Side-chain swaps in a minibinder against a STAS/SEC14 domain protein

The target is a STAS/SEC14 domain-containing protein from Paraglaciecola, possibly just one domain of it.

Target sequence: MSRFPTHGSVELDIEENILLVEGCGPWNLESVVEAELEVVPLLKQLSVGPWGALVALRGDPIYVPDAAVFMSKVIREQKMLGRVASALIIEHSATPEFSKRHLGQIYDDAGERYRFFPNKEQAKWWLIQQIIHASR

The starting minibinder has 93 residues: NPNEIEVTPRVARLIDELIREMRRAIELLEGFPDLQRVARRILAVYGPALYKGARAGFKFVQDFYRELDERVDDPEIKRVIKRIQRILDEILN

This is the structural model for those sequences.
Amino acid sequence: MSRFPTHGSVELDIEENILLVEGCGPWNLESVVEAELEVVPLLKQLSVGPWGALVALRGDPIYVPDAAVFMSKVIREQKMLGRVASALIIEHSATPEFSKRHLGQIYDDAGERYRFFPNKEQAKWWLIQQIIHASR
Amino acid sequence: NPNEIEVTPRVARLIDELIREMRRAIELLEGFPDLQRVARRILAVYGPALYKGARAGFKFVQDFYRELDERVDDPEIKRVIKRIQRILDEILN
Repeated sequence: MSRFPTHGSVELDIEENILLVEGCGPWNLESVVEAELEVVPLLKQLSVGPWGALVALRGDPIYVPDAAVFMSKVIREQKMLGRVASALIIEHSATPEFSKRHLGQIYDDAGERYRFFPNKEQAKWWLIQQIIHASR
Repeated sequence: NPNEIEVTPRVARLIDELIREMRRAIELLEGFPDLQRVARRILAVYGPALYKGARAGFKFVQDFYRELDERVDDPEIKRVIKRIQRILDEILN
């Protein structure tokens, strides 16, 4: 009788031209739709130029199937608004290589430039370089 | 449609067998509680969806059990994983 607990949380913030995402999976469609609605007011600030996402994920970072499809769609739309790259950190996963493949498929389907990093410092450094390159 | 597999009665029986083996693997994972938790979540979320024939769902399960095989040295669990991989190969190929 076990059900997946609904711990799909997403916290969003902005640091200049970087969208900061903190997520604790797994995520269902409802939680991803709610997060998309929360990002909309932030997009006006971000979309004045090229910007990127710094994404830190923990728990079991797994999107259920319809949530994964929706995430790819959202990222494709955000690329039209200046999103140029995502830097990802898997802070916690029992199966990190599986998590990377799962997340990578979502970003591949979106056409997003992305890379995984062991920590936020390396991720942010790379991401800033992507944003600077896109500015020129 | 290359992204879909026709779910014939034969494929449906393979999916039934796959789910049975996934349940068996979960039972054997009591000594690996983090892995057991992930395996249980994957079955709960993707199990019913497999009957829709989406190739990506089978590949998702295949990728998970491939990593599980690398993380576990228990021979009984590895035999179950091997059966799971054989079933997935038959469905996907």

The site on the target includes loop residues Pro26, Asp60 and Ile62 to Val64, with helical Pro65 alongside. Another loop carries Ala94 and Thr95 into a helix bearing Pro96, Glu97, Phe98, Arg101, His102 and Gln105. The binder meets this surface with its second and third helices.

All structures and outcomes here are a model's predictions, plausible but untested by experiment. Every swap is made in the binder, and each round is compared with the current lead, the best design up to that point.

Round 1 changes aspartate 34 to tyrosine in the second helix and glutamate 67 to phenylalanine in the third. Asp34 grazes target Ala94, while Glu67 rests against target Thr95 and hydrogen-bonds to the backbone of Glu97 and Phe98. Predicted binding is much weaker. The model cannot place the binder reliably. Phenylalanine's inability to make those hydrogen bonds is a plausible cause, though either swap could be responsible.

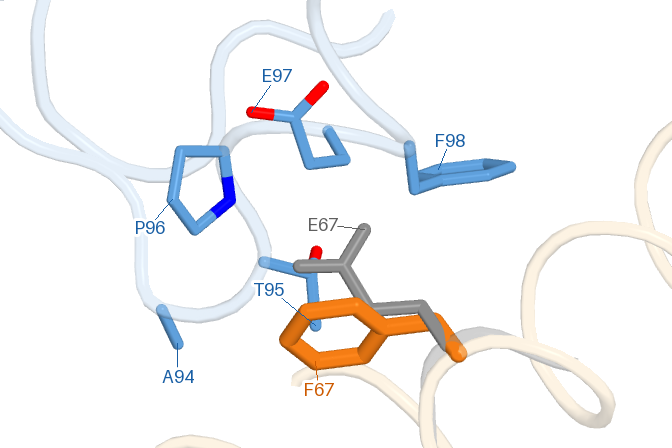
Glutamate 67 to phenylalanine, overlaid on the earlier pose near target Ala94 to Phe98, with the old side chain gray, the new one orange and target residues blue. In every panel, a dashed line is a polar contact in that particular model; some don't hold up in repeat predictions, and the text doesn't count them.

Round 2 swaps valine 45 to leucine in the second helix, where the valine touches target Phe4 and Val64. The predicted effect is positive, and this variant becomes the current lead. Leu45 lies against target Pro26 and Val64, so its extra length probably suits this nonpolar patch.

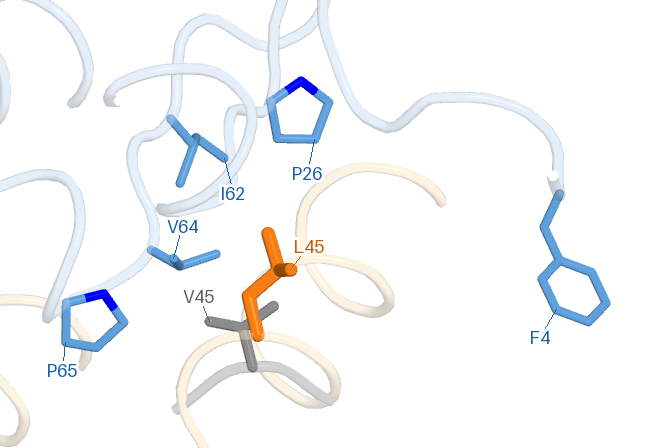
Valine 45 to leucine, with target Phe4, Pro26 and Val64.

In round 3 the swap is glycine 57 to asparagine, at a third-helix position with no consistent target contact. Predicted binding is much stronger, and the swap is kept. Asn57 meets target Pro65, and binder Arg71 gains a hydrogen bond to the backbone of target Ala94. The side chain may fill a gap, and replacing flexible glycine may also steady the helix.

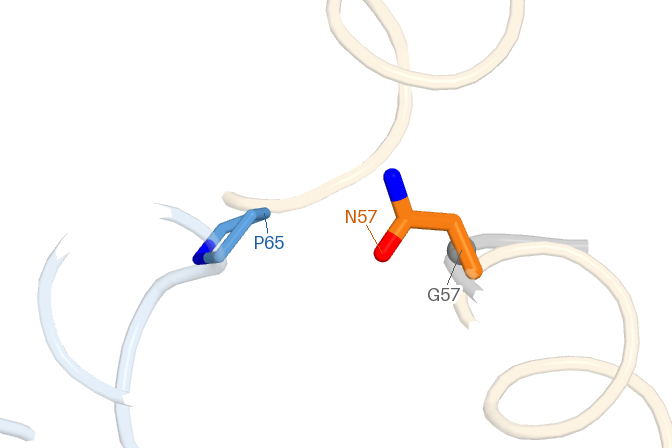
Glycine 57 to asparagine, beside target Pro65.

Round 4 changes phenylalanine 64 to tyrosine, altering a third-helix ring that sits against target Thr95 and Phe98. The predicted effect is negative, so Phe64 stays. Tyrosine keeps both partners, but binder Glu67 no longer nestles against target Phe98. The added hydroxyl may be hard to accommodate here.

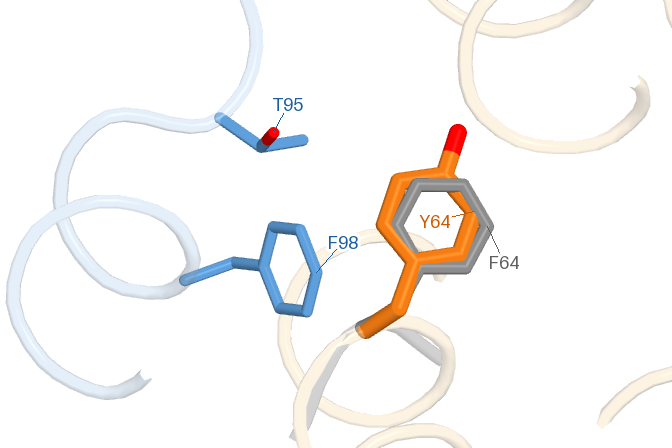
Phenylalanine 64 to tyrosine, with target Thr95 and Phe98.

Round 5 pairs valine 38 to asparagine with glutamate 67 to serine. Val38, in the second helix, skims target Asp60, Ile62, Ala94 and Thr95, while Glu67 holds the target backbone at Glu97 and Phe98. Predicted binding is far weaker, and both swaps are dropped. No dependable pose emerges. Serine may be too short to reach the backbone, or asparagine too polar for its surroundings.

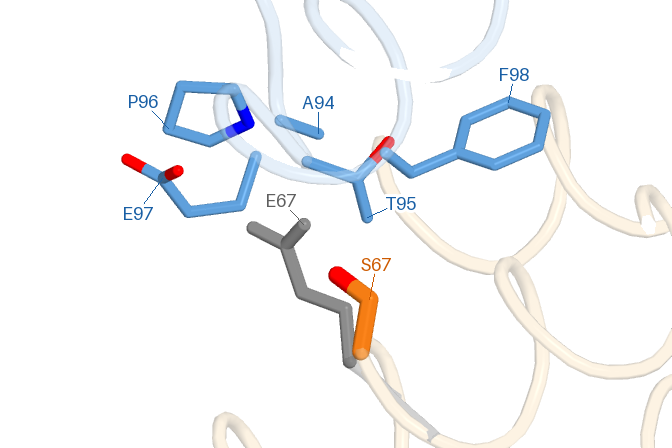
Glutamate 67 to serine, overlaid on the earlier pose near target Ala94 to Phe98.

Round 6 tries valine 38 to serine with aspartate 63 to methionine. Val38 has only those glancing contacts, while Asp63, in the third helix, leans on target Phe98 and Arg101. The predicted effect is strongly negative, and the current lead stands. The binder's placement is again uncertain. Both polar replacements of Val38 accompany large losses, hinting that it should stay nonpolar, but neither is tested alone.

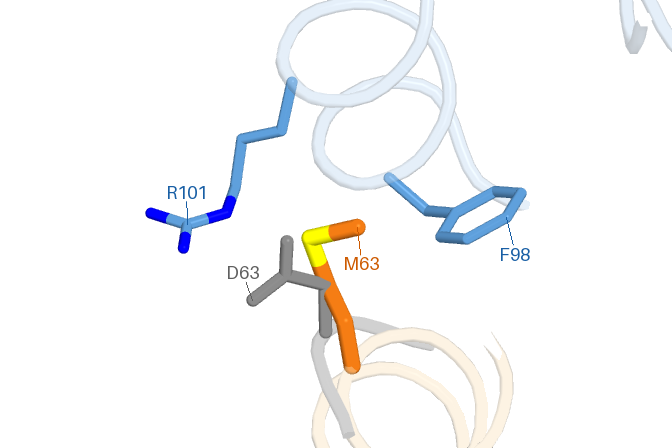
Aspartate 63 to methionine, with target Phe98 and Arg101.

Round 7 combines tyrosine 46 to leucine with asparagine 57 to isoleucine. Tyr46, in the second helix, hydrogen-bonds to the backbone of target Tyr63 and touches Val64 and Pro65. Binder Asn57 shares that proline. Predicted binding is much weaker, and neither swap is kept. The nonpolar contacts survive, but the hydrogen bond goes, and binder Ile42 leaves target Phe98. The missing bond may matter, although Ile57 could also contribute.

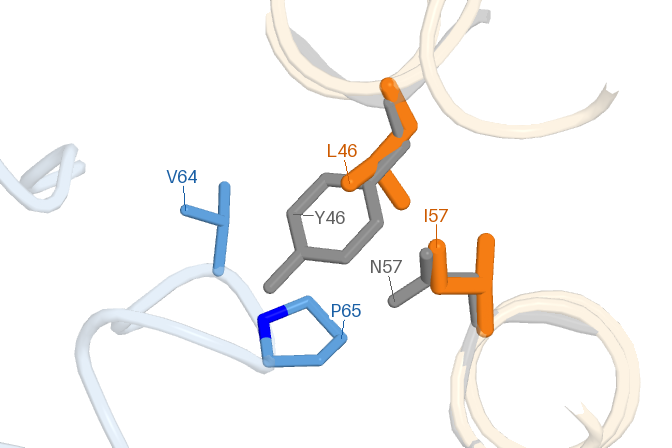
Tyrosine 46 to leucine and asparagine 57 to isoleucine near target Val64 and Pro65, with the old binder overlaid on the new pose.

Round 8 changes phenylalanine 60 to valine and glutamate 67 to aspartate. Phe60, in the third helix, touches target Ile62, Phe98 and His102, while Glu67 bonds to the target backbone. Predicted binding is stronger, and both swaps enter the current lead. Val60 touches only target Phe98, and Asp67 keeps the bonds to target Glu97 and Phe98. Those residues lie at the start of a helix, where free backbone NH groups welcome a carboxylate. A shorter acid may serve them with less flexibility, but the gain cannot be assigned to either swap.

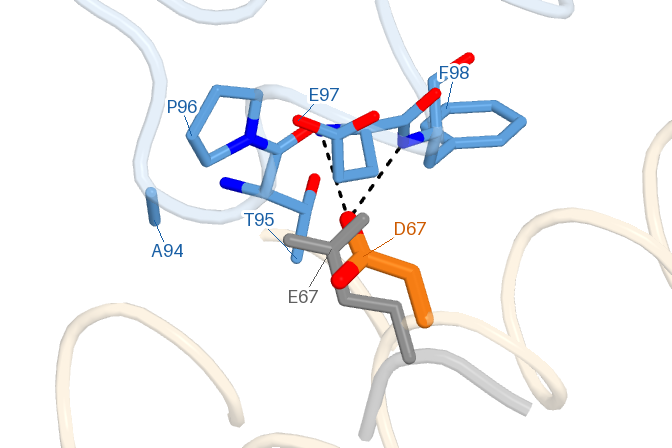
Glutamate 67 to aspartate, with target Thr95, Glu97 and Phe98.

Round 9 swaps arginine 37 to glutamate in the second helix, where the arginine forms a salt bridge with target Asp60. The predicted effect is strongly negative, so Arg37 remains. Glu37 hardly reaches that aspartate, and binder Asp67 loses its bond to target Glu97. Turning an attractive charge pair into a repulsive one is the likely cause.

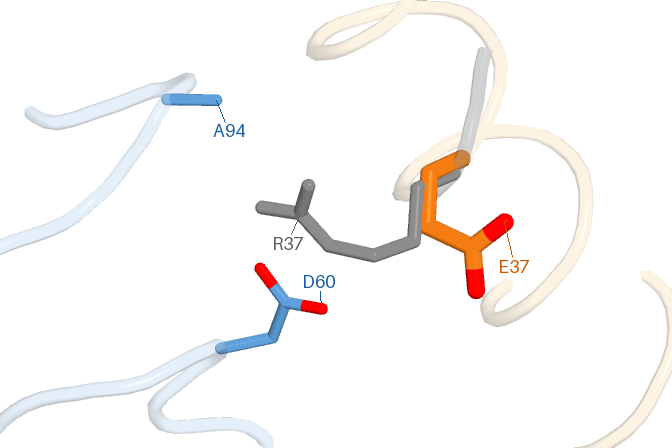
Arginine 37 to glutamate, with target Asp60 and Ala94.

Round 10 brings lysine 59 to threonine and arginine 71 to tryptophan, both in the third helix. Lys59 brushes target Gln105, and Arg71 lies along target Thr95 and Pro96. Predicted binding is far weaker, and the pair is discarded. Neither new residue keeps a lasting target contact, and binder Phe64 and Asp67 both lose target Thr95. Bulky tryptophan may fit poorly where flexible arginine could settle, though its effect is not isolated.

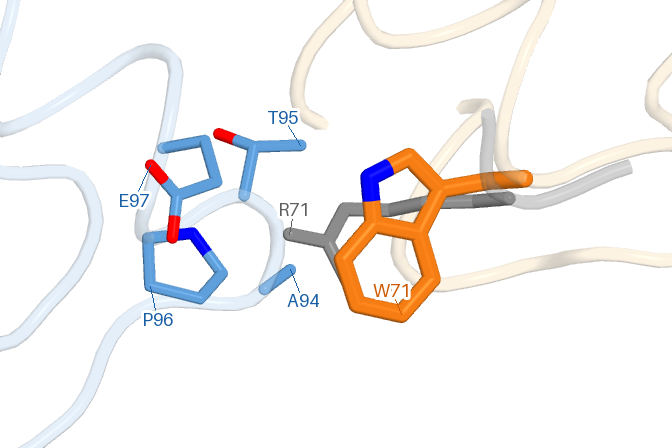
Arginine 71 to tryptophan, near target Thr95 and Pro96.

Round 11 joins aspartate 34 to threonine with phenylalanine 64 to tyrosine. Asp34 sits at the edge of target Ala94, and Phe64 contacts target Thr95 and Phe98. A large negative predicted effect leaves the current lead in place. Thr34 remains peripheral, while binder Tyr64 and Asp67 lose target Thr95. This fits round 4's suggestion that the hydroxyl is unwelcome, although Thr34 may add to the loss.

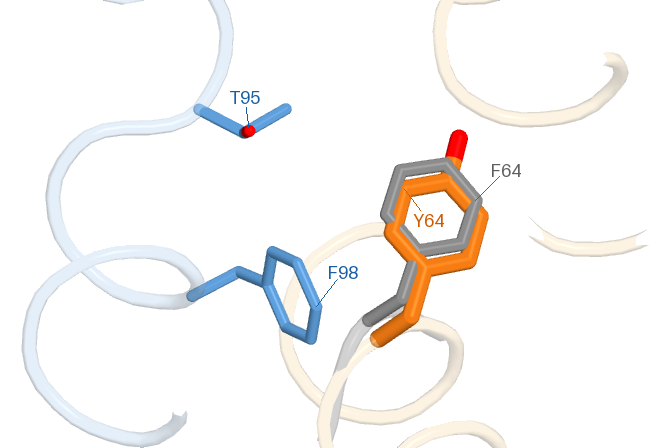
Phenylalanine 64 to tyrosine, beside target Thr95 and Phe98.

Round 12 changes aspartate 63 to tyrosine and arginine 66 to aspartate in the third helix. Asp63 touches target Phe98 and Arg101, and binder Arg66 sits near that same arginine. Predicted binding is stronger, and both swaps are carried forward. Asp66 forms a salt bridge with target Arg101, binder Tyr63 extends to target Gln105, and the backbone of binder Ala56 hydrogen-bonds to that glutamine. Relieved repulsion and broader packing could each help.

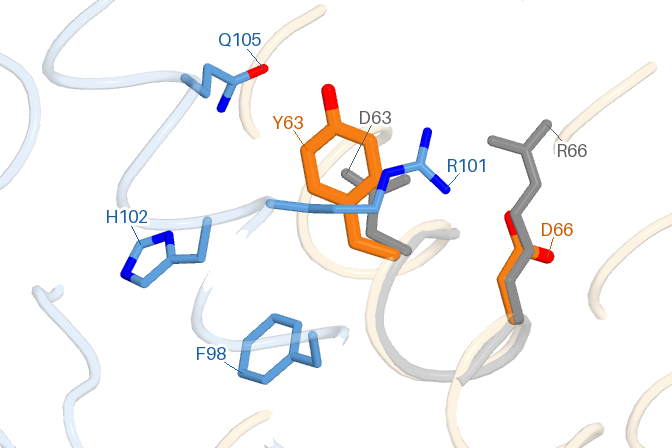
Aspartate 63 to tyrosine and arginine 66 to aspartate, with target Phe98, Arg101 and Gln105.

Round 13 swaps the binder's tyrosine 63 to tryptophan, where the tyrosine covers target Phe98, Arg101 and Gln105. Predicted binding is essentially unchanged, so tyrosine stays. Trp63 adds target His102, but binder Ala56 loses its bond to target Gln105, and the two effects may cancel.

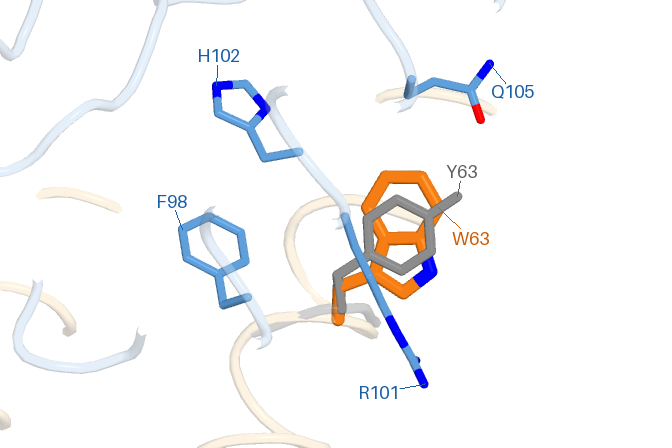
Tyrosine 63 to tryptophan, with target Phe98, Arg101, His102 and Gln105.

Round 14 pairs alanine 49 to glutamate with phenylalanine 64 to arginine. Ala49, in the second helix, touches target Pro65, while Phe64 meets target Thr95 and Phe98. The predicted effect is sharply negative, and neither swap survives. The binder adopts a different pose, with Glu49 disengaged and Arg64 forming a salt bridge to target Asp60 and a hydrogen bond to Thr95. These new bonds apparently cannot offset placing charges at two nonpolar positions.

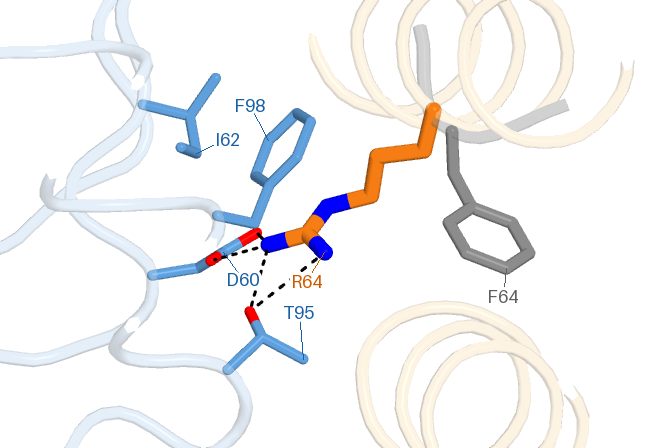
Phenylalanine 64 to arginine near target Asp60, Thr95 and Phe98, with the old binder overlaid on the new pose.

Round 15 changes asparagine 57 to aspartate, where the asparagine rests on target Pro65. The predicted effect is about neutral, and Asn57 is retained. Aspartate has a similar shape and keeps the contact, suggesting that fit matters more than charge here.

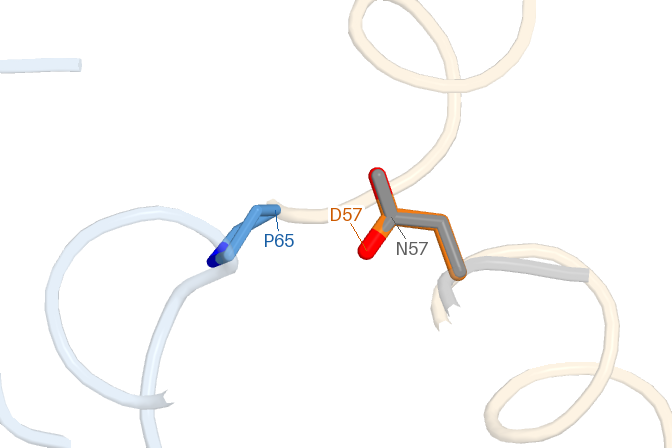
Asparagine 57 to aspartate, beside target Pro65.

Round 16 combines tyrosine 46 to histidine with tyrosine 63 to phenylalanine. Binder Tyr46 bonds to the backbone of the target's own Tyr63 and touches Val64 and Pro65, while binder Tyr63 covers target Phe98, Arg101 and Gln105. Predicted binding is much weaker, so the current lead holds. His46 keeps the hydrogen bond but loses target Val64, and Phe63 keeps its partners and adds target His102. Position 46 may need packing as well as the bond, though the swaps are not separated.

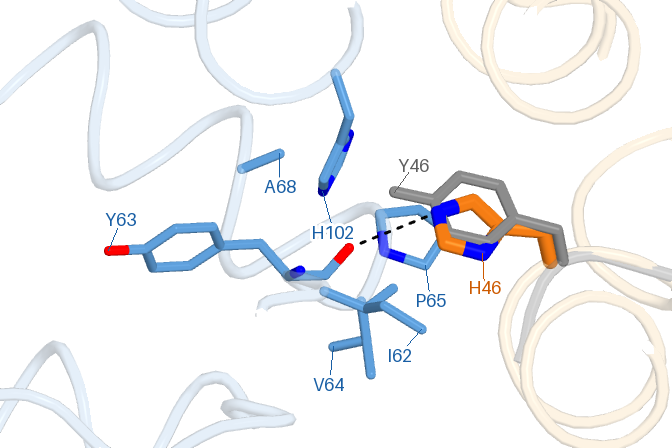
Tyrosine 46 to histidine, with target Tyr63, Val64 and Pro65.

The best design overall comes from round 12. It carries Leu45, Asn57, Val60, Tyr63, Asp66 and Asp67, its modelled interface is confident, and its predicted binding is much stronger than the starting design's.

Final sequence: NPNEIEVTPRVARLIDELIREMRRAIELLEGFPDLQRVARRILALYGPALYKGARANFKVVQYFYDDLDERVDDPEIKRVIKRIQRILDEILN

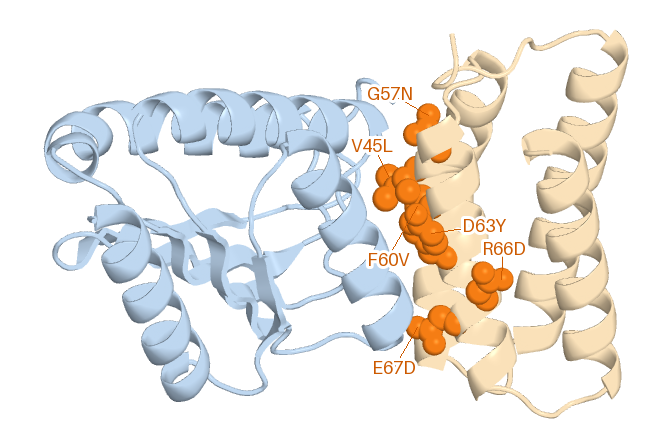
The final complex, with the target pale blue, the binder pale orange and side chains that differ from the start as orange spheres.

On the binder's second helix, the predictions favor arginine at 37 facing target Asp60, which binder Arg41 also engages. They favor leucine at 45 against target Val64, and apparently tyrosine at 46, which both packs and bonds to the target backbone.

On the third helix, they favor asparagine or aspartate at 57 against target Pro65, tyrosine or tryptophan at 63 along the target helix, and phenylalanine at 64 on target Thr95 and Phe98. Paired swaps also support an acid at 66 facing target Arg101, an acid at 67 for the backbone of target Glu97 and Phe98, and arginine at 71, with valine sufficient at 60.

The predictions argue against an acid at binder position 37, glycine at 57 and tyrosine at 64. With less certainty, because the swaps came in pairs, they also discourage polar residues at 38, charges at 49 or 64, and giving up the carboxylate at 67.